# Residue replacements in a minibinder against a bacterial phosphatidic acid phosphatase type 2/haloperoxidase domain-containing protein

The target is a phosphatidic acid phosphatase type 2/haloperoxidase domain-containing protein from Bacteria.

Target sequence: MTHEDVFRPVQLVAPAVLLGTGTAIHCFAHESLDYAVSDRFAAWRGTAPEFEADDYVQYLPYAFVLGLGFLGPEADHKFWERTVEVAFTAASLVIVTQSMKHLISSPRPNGADDHSFPSGHTATAFAGAELVRMEYGLCWGAAAYTIATGVAFLRIYNRWHYFSDVVAGAGVGILCAHIGEWLLPPVKRLLGPDVALAPTLDPVSGGVCATLAMKF

Starting binder sequence: SEEAKMAFKLILIVALAAFIIVDNADDSDEEIAEKVKEGTEEVLEMNDDELFDLFMKLHDENR

A model of the two together, with the target as the first chain:
């Protein structure tokens, strides 16, 4: 039984600091710090095309969460438990990031739309990295966080986001990873004692899906 | 593998439900539940190409 699936106030420190810092920069230093960072990256990139690795690499931590336990490293949870954590991390991340993007309406550096704050790719990558840390420990977590930082860097490099967007996104991601972890125990109780993950191929109902999952 | 495909479907169902909830926040709870149910049924019947297309749609919306 991991301590991470039980709420502890210390789990909120990193998300609060990151989200608070990103929000503070967005509110009080956007035209100074955010623009300066964005302009510096634009000058560095020059006329080079986008480096699109961030579109794919943001999901690499999730491959680690789900897959490493089959390759030697000891996973803290069973495969279906890790799948549920990922699913609810993703759901909470969608709810939080999409709600913030619509409420704040911040224009992107590249002018594509006004859904700049917070960065969804950064949130996705950092949520995955925190899940890796909680599931496989600090060494694998450090590798996943390095990958997530690269995603954040590329969001700014590719002109999709400001610095505050990626800082806030990282905070949202870490928070949502913990939400997914916190939701695992009640979902396990709802689904029953020996439920195996099996997204059923049959028509959906809550009771039928839970019953069939027990066989997989 | 079949386990990986089932995991991918579950993740997509839950993510799709989150998008439905956000996009339809003004609807009644019953209307939202019906839309979530319909979306879940669609995902469960999808082939590999359809699942990838849904993933890319959700990916683009999260951009």
């Amino acid at each position: 039984m991991t301590h991470e699936d039980v709420f502890r106030p210390v789990q909120l420190v990193a998300p609060a600091v990151l989200l608070g810092t990103g929000t503070a920069i967005h509110c009080f230093a956007h035209e100074s710090l955010d623009y300066a960072v964005s302009d510096r990256f634009a000058a560095w990139r020059g006329t080079a095309p986008e480096f699109e690795a961030d579109d794919y690499v943001q999901y690499l931590p999730y491959a680690f969460v789900l897959g490493l336990g089959f390759l030697g490293p000891e996973a803290d949870h069973k495969f279906w438990e890790r799948t549920v954590e990922v699913a609810f991390t993703a759901a909470s991340l969608v709810i939080v990031t999409q709600s913030m993007k619509h409420l704040i309406s911040s224009p992107r550096p590249n002018g594509a739309d006004d859904h700049s704050f917070p960065s969804g790719h950064t949130a996705t990558a950092f949520a995955g990295a925190e899940l890796v840390r909680m599931e496989y420990g600090l060494c694998w977590g450090a590798a996943a966080y390095t990958i997530a930082t690269g995603v954040a860097f590329l969001r700014i490099y590719n002109r999709w986001h400001y610095f505050s967007d990626v800082v806030a996104g990282a905070g949202v991601g870490i928070l949502c990873a913990h939400i997914g972890e916190w939701l695992l125990p009640p979902v396990k109780r709802l689904l029953g004692p020996d439920v195996a993950l099996a997204p059923t191929l049959d028509p959906v109902s809550g009771g039928v899906c839970a019953t069939l999952a027990m066989k997989f | 593998s079949e386990e990986a495909k089932m995991a991918f479907k579950l993740i997509l169902i839950v993510a799709l439900a989150a998008f439905i909830i956000v996009d339809n926040a003004d609807d009644s709870d019953e209307e939202i539940a019906e839309k979530v149910k319909e979306g879940t049924e669609e995902v469960l019947e999808m082939n590999d190409d359809e699942l990838f297309d849904l993933f890319m749609k959700l990916h683009d919306e999260n951009r």

All structures and effects on binding described here come from computation rather than measurement.

## 1. L10P + F55L

L10P + F55L is predicted to diminish binding, so the starting sequence remains the working design. Binder Leu10, in helix 1, originally rests against target Thr83 and Leu197, while binder Phe55, in helix 3, meets target Tyr59. The mutant cannot be placed reliably on the target. A proline well inside a helix may distort it, and leucine gives up an aromatic contact, so either replacement could be responsible.

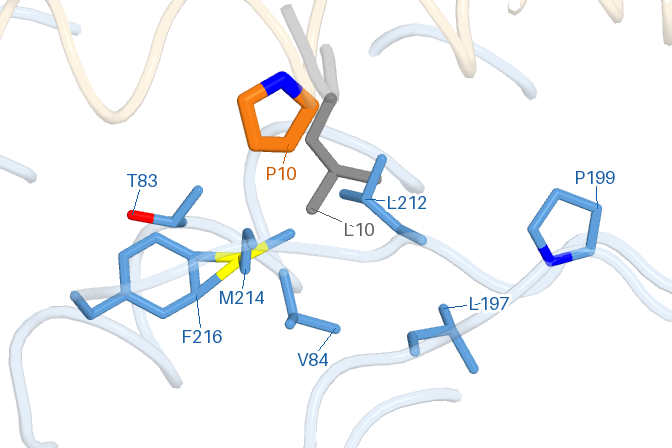
L10P near target Thr83 and Leu197, with the old side chain in gray, the new one in orange and target residues in blue. Throughout, dashed lines are the polar contacts of just the one model drawn; the text goes by what most predictions agree on, which may be fewer bonds.

## 2. H59N + N62Q

With H59N + N62Q, predicted binding is essentially unchanged, and the pair is not kept. Binder His59 lies against target Asp55 and Tyr59 and hydrogen-bonds to the latter. Asn59 preserves that bond and adds one to target Gln58, but leaves Asp55. At binder position 62, glutamine retains a hydrogen bond to target Thr97, exchanges one to Thr124 for one to Gln98, and touches Val94. These trades appear to balance.

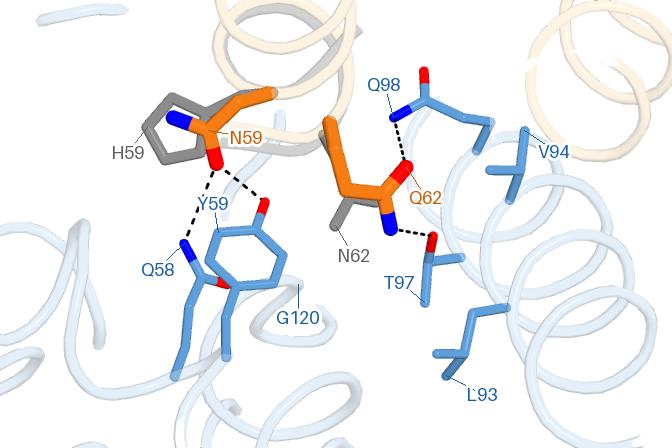
H59N + N62Q with target Gln58, Tyr59, Val94, Thr97 and Gln98.

## 3. I11V + F55M

The I11V + F55M mutant comes out behind in the prediction and is set aside. In the working design, binder Ile11 sits against target Thr83, Val86 and Ala87, a largely nonpolar helical patch. Valine offers this patch one carbon fewer, and methionine removes the ring facing target Tyr59. Poorer packing is a plausible cause, although the modelled complex is too uncertain to show the new contacts.

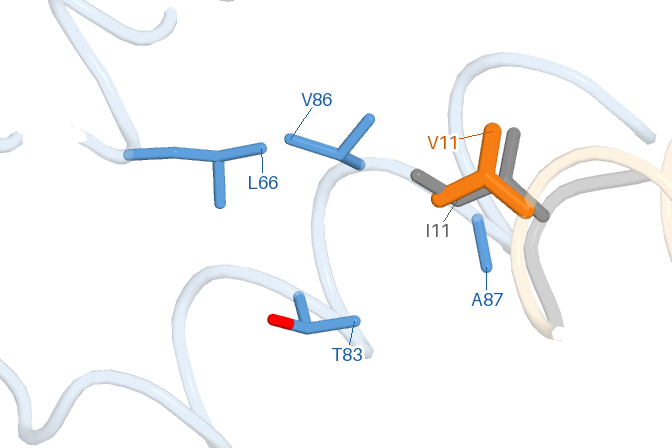
I11V beside target Leu66, Thr83, Val86 and Ala87.

## 4. N62S + R63D

N62S + R63D comes out about level in the prediction and is not adopted. The binder's terminal Arg63 forms a salt bridge with target Asp55 but lies near the like charge of target Arg155. Asp63 instead pairs with target Lys101 and Arg155 and hydrogen-bonds to His121, His161 and the Gly120 backbone. Meanwhile, binder Ser62 makes a backbone hydrogen bond to target Gln98 in place of asparagine's bonds to Thr97 and Thr124. Those losses, or the cost of stripping water from charged groups, may cancel the gains.

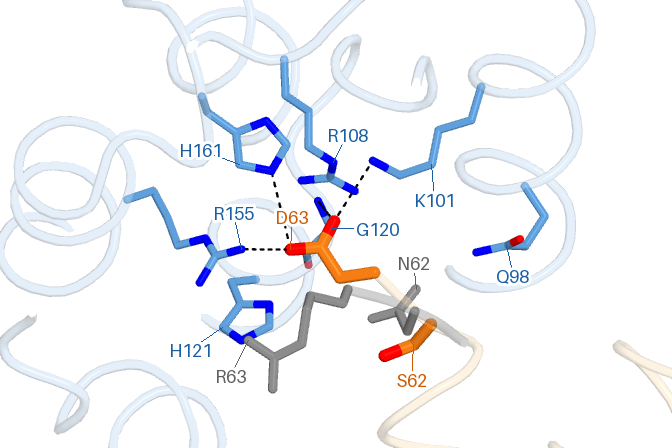
N62S + R63D among target Gln98, Lys101, His121, Arg155 and His161.

## 5. E3I + K9L

Introducing E3I + K9L is predicted to diminish binding, and the working design stands. Binder Glu3 only grazes target Phe79, and binder Lys9 has no consistent partner on the target. No dependable binding arrangement emerges for the mutant. Both replacements exchange a charged side chain for a hydrophobic one, but the contacts do not explain the decline.

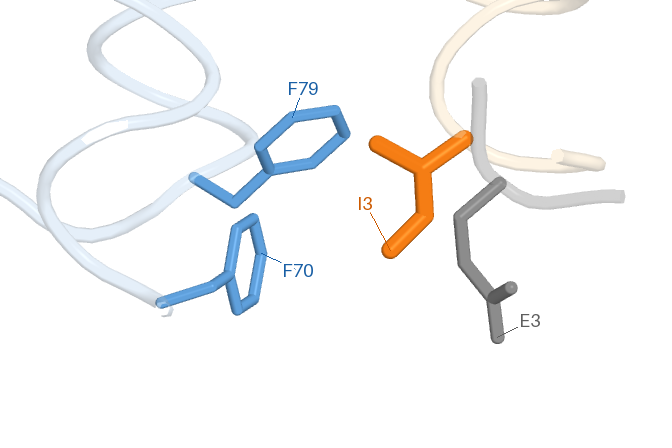
E3I near target Phe70 and Phe79, with the mutant overlaid on the earlier design's pose.

## 6. I13L + T40V

Predicted binding holds steady with I13L + T40V, and neither replacement is retained. Binder position 13 in helix 1 and position 40 in helix 2 make no persistent target contact before or after. Modest changes at such sites would be expected to matter little.

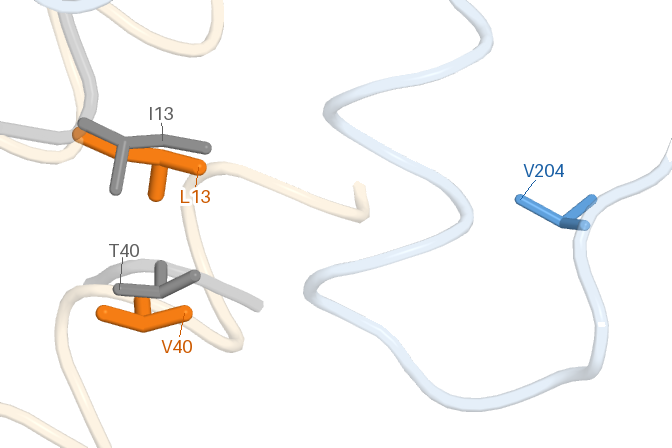
I13L + T40V shown with target Val204.

## 7. I11V + F55D

I11V + F55D comes out behind the working design in the prediction and is dropped. The mutant's placement is uncertain, leaving only the old contacts as a guide. Valine again shortens the binder side chain facing target Thr83, Val86 and Ala87, while aspartate puts a charge where a ring met target Tyr59. As in mutant 3, the two positions change together, so their effects cannot be separated.

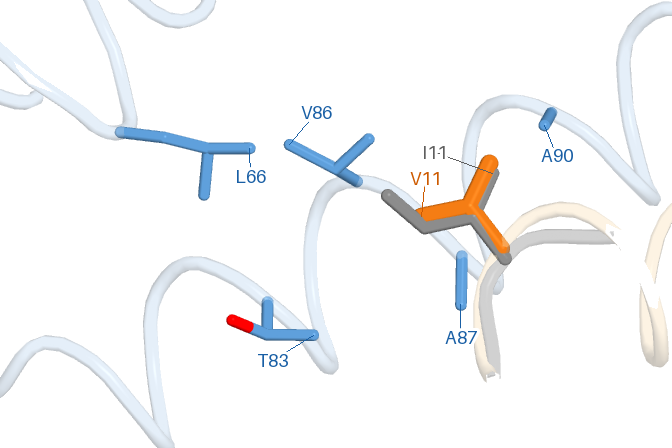
I11V with target Leu66, Thr83, Val86, Ala87 and Ala90.

## 8. F19P + L44Y

The pair F19P + L44Y is predicted to diminish binding and is not carried forward. Binder Phe19 covers target Val94 and Gln98, whereas binder Leu44 in helix 2 has no stable target contact. The mutant yields no trustworthy complex. Proline lacks the backbone amide hydrogen needed this far along helix 1 and may disrupt it, though the bulkier tyrosine could also disturb the binder's fold.

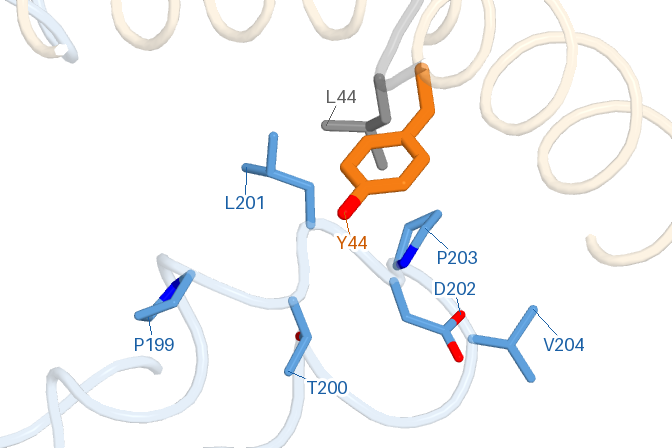
L44Y alongside the target segment from Pro199 to Val204.

## 9. L10V + N62S

L10V + N62S leaves predicted binding about the same, and the working design is unchanged. Binder Val10 still meets target Thr83 but no longer reaches Leu197. Binder Ser62 gives up the hydrogen bonds to target Thr97 and Thr124 and merely brushes Gln98, Lys101 and Gly120. The lost contacts therefore seem dispensable in this setting.

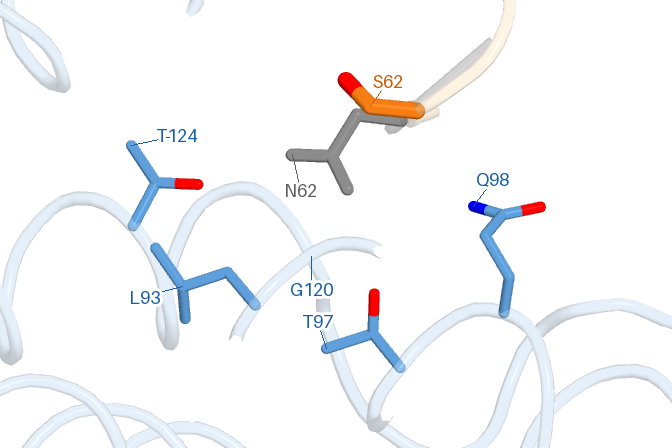
N62S near target Thr97, Gln98, Gly120 and Thr124.

## 10. V14G + R63P

V14G + R63P is predicted to boost binding greatly and becomes the working design. Binder Val14 presses on target Ala87, whereas Gly14 only skims Ala87 and Ala91. Removing the branched side chain may let the two helices fit together more comfortably.

Binder Pro63 loses the salt bridge to target Asp55 but keeps the Trp160 contact and the backbone hydrogen bond to Arg108. It also replaces the charge conflict with target Arg155 by a backbone hydrogen bond. Elsewhere, the binder's Asn62 backbone gains a bond to target His121, its Glu61 backbone loses one to target Gln98, and its Ile11 leaves target Thr83. Relief of repulsion may help, but mutant 4 also removed that conflict without a net gain, and neither replacement can be credited alone.

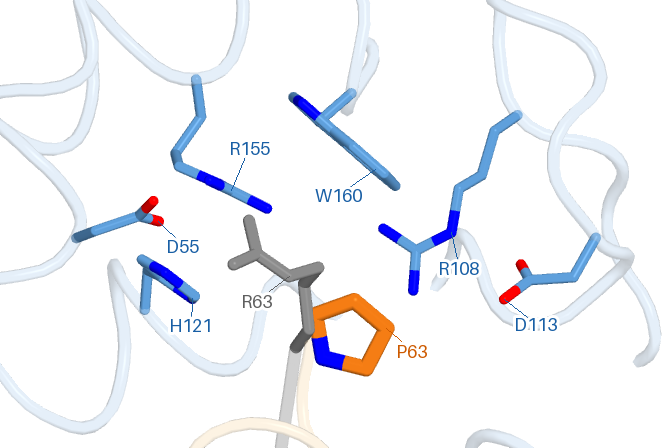
R63P among target Asp55, Arg108, His121, Arg155 and Trp160.

## 11. A18G + F19Q

Added to the new working design, A18G + F19Q comes out ahead in the prediction and is kept. Binder Ala18 nestles against target Ala91, Val94 and Ile95, which Gly18 touches only lightly. Binder Gln19 maintains phenylalanine's contact with target Val94 but not with Gln98.

Binder Ile21 now reaches target Ile95, and binder Val22 and the Glu61 backbone engage target Gln98. In exchange, binder Ile11 and Pro63 lose target Ala87 and Trp160, respectively. Gly18 lies one turn from Gly14, suggesting that a flatter helical face lets neighboring side chains approach the target, although Gln19 may also contribute.

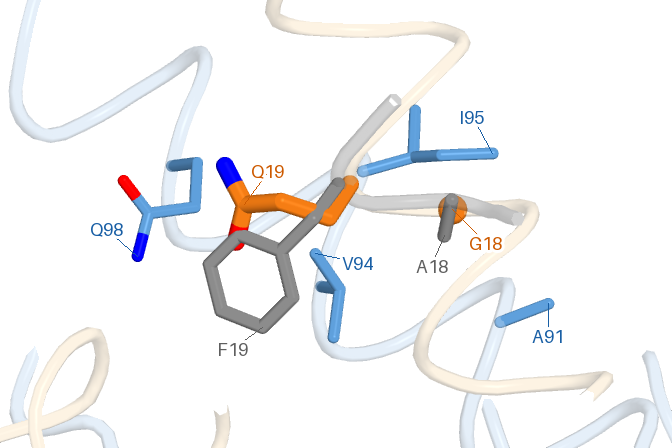
A18G + F19Q opposite target Ala91, Val94, Ile95 and Gln98.

## 12. A15I + L44V

A15I + L44V makes no clear difference to predicted binding and is left out. Binder Ala15 lightly touches target Ala90, Ala91 and Val94, while Ile15 settles against Ala90. Binder Val44 loses leucine's marginal contact with target Val204. The binder also shifts: its Leu10, Gln19 and Pro63 gain contacts with target Val84, Gln98 and Trp160, respectively, and its Glu61 backbone releases Gln98. The interface seems to accommodate the pair without benefiting.

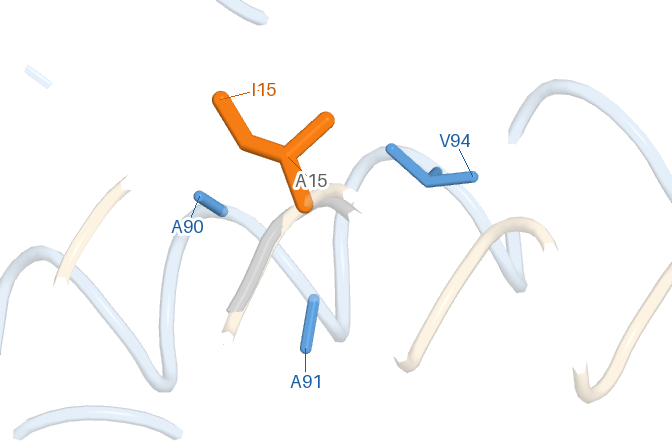
A15I facing target Ala90, Ala91 and Val94.

## 13. E3D + I21T

The prediction places E3D + I21T about level with the working design, which stays as it is. Binder Asp3 grazes target Phe79 as glutamate does, and binder Thr21 preserves the contact with target Ile95. Keeping the charge at one site and a branched shape at the other may explain this tolerance.

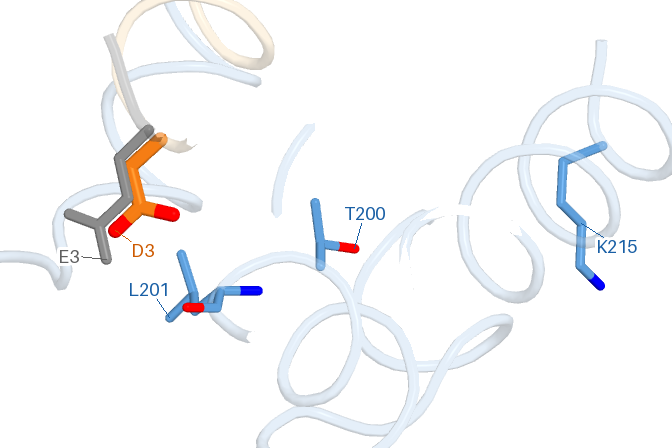
E3D shown with target Thr200, Leu201 and Lys215.

## 14. F55I + E61M

F55I + E61M is predicted to diminish binding and is discarded. Binder Ile55 fails to maintain the contact that phenylalanine makes with target Tyr59. Binder Met61 keeps the hydrogen bond to target Gln98, which runs through the binder's backbone. The lost aromatic packing is the more evident explanation and agrees with mutants 1, 3 and 7, though removing the charge at position 61 could also matter.

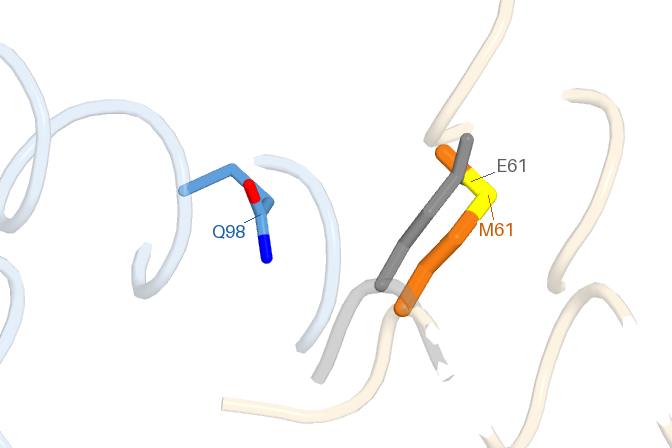
E61M next to target Gln98.

## 15. H59F + E61D

H59F + E61D comes out far behind in the prediction and is not adopted. Binder Phe59 still lies against target Tyr59, but loses histidine's hydrogen bond to it and the contact with target Asp55. Binder Asp61 loses the backbone bond to target Gln98 and only brushes His121, and the binder moves on the target. Because Asn59 kept the Tyr59 bond and was tolerated in mutant 2, hydrogen bonding at position 59 may matter more than a ring. A contribution from Asp61 cannot be excluded.

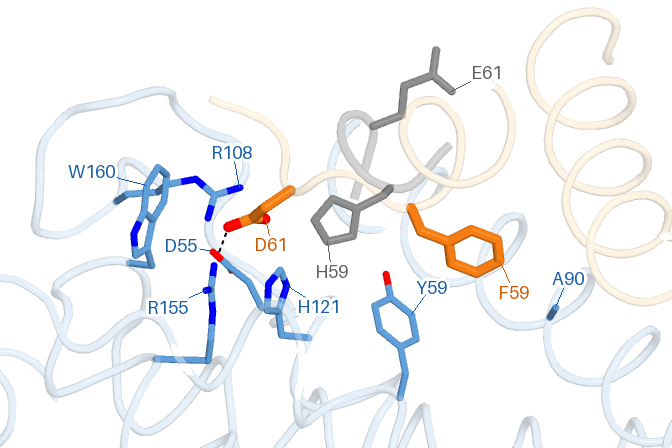
H59F + E61D with target Asp55, Tyr59, Arg108 and His121.

## 16. A7P + D29P

Together, A7P + D29P are predicted to boost binding, and both join the working design. Binder Pro7 keeps alanine's contact with target Phe79 but loses Thr83, and binder position 29 has no lasting target contact in either form. The contacts do not account for the gain. Both sites lie toward the beginnings of their helices, where proline is generally more easily accommodated and may stiffen the backbone. That could distinguish them from positions 10 and 19.

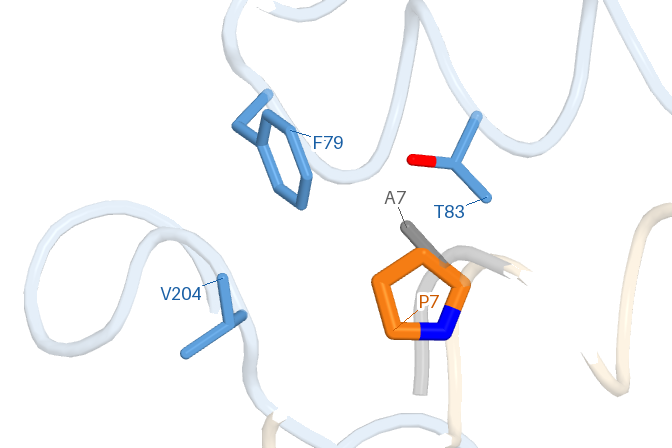
A7P near target Phe79, Thr83 and Val204.

## 17. L10Y + I11F

L10Y + I11F is predicted to diminish binding sharply and is rejected. Binder Tyr10 touches target Thr83, as leucine does. Binder Phe11 retains target Val86 and additionally reaches Tyr59 and Ala90, so lost contacts at these sites do not explain the result. One or both rings may be too bulky for a close fit between the helices.

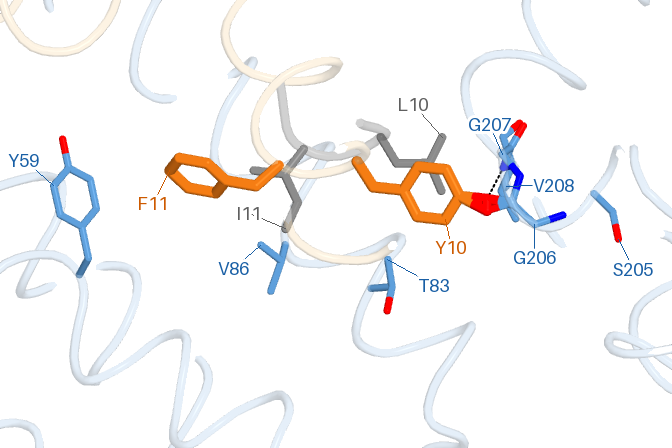
L10Y + I11F with target Tyr59, Thr83, Val86 and the segment from Ser205 to Val208.

## The final design and what the predictions favor

The best design overall is mutant 16, which carries A7P + V14G + A18G + F19Q + D29P + R63P. It comes out far ahead of the starting binder in the prediction, and its interface is modelled with confidence.

Final binder sequence: SEEAKMPFKLILIGALAGQIIVDNADDSPEEIAEKVKEGTEEVLEMNDDELFDLFMKLHDENP

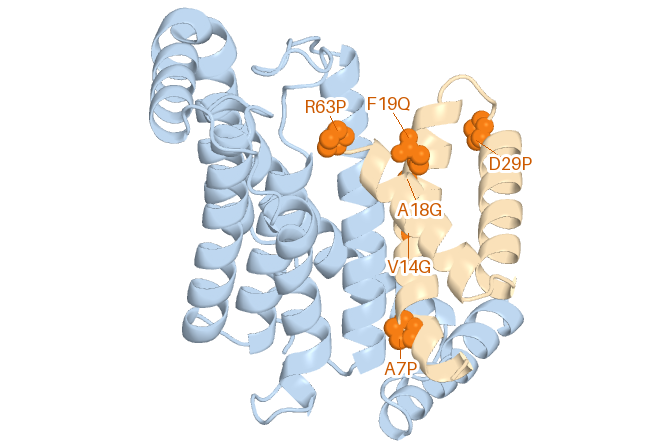
The whole final complex, with the target in pale blue, the binder in pale orange and side chains that differ from the start as orange spheres.

The predictions favor a first binder helix that fits closely along the target's largely nonpolar surface from Phe79 to Gln98. Binder Pro7, Leu10 and Ile11 meet target Phe79, Thr83 and Val86, respectively, and binder Met6 meets target Cys209. Medium aliphatic side chains appear to suit binder positions 10 and 11, with leucine or valine at the first and isoleucine at the second. Glycines at 14 and 18 keep the middle of this face flat, while binder Gln19, Ile21 and Val22 cover target Val94, Ile95 and Gln98.

On binder helix 3, the favored residues are phenylalanine at 55 and a hydrogen-bonding histidine or asparagine at 59, both directed at target Tyr59. The binder's tail relies largely on its backbone, through which Glu61 bonds to target Gln98 and Pro63 to target Lys101 and Gly120. Pro63 also rests on target Arg108, and binder Asn62 bonds to target Thr97, although position 62 tolerates other polar residues.

Because the replacements come in pairs, these individual preferences remain inferences. With that limit, the predictions argue against proline at binder positions 10 or 19, aromatic rings at 10 and 11 together, shortening Ile11, replacing Phe55, removing the hydrogen bond at 59, and making both Glu3 and Lys9 hydrophobic.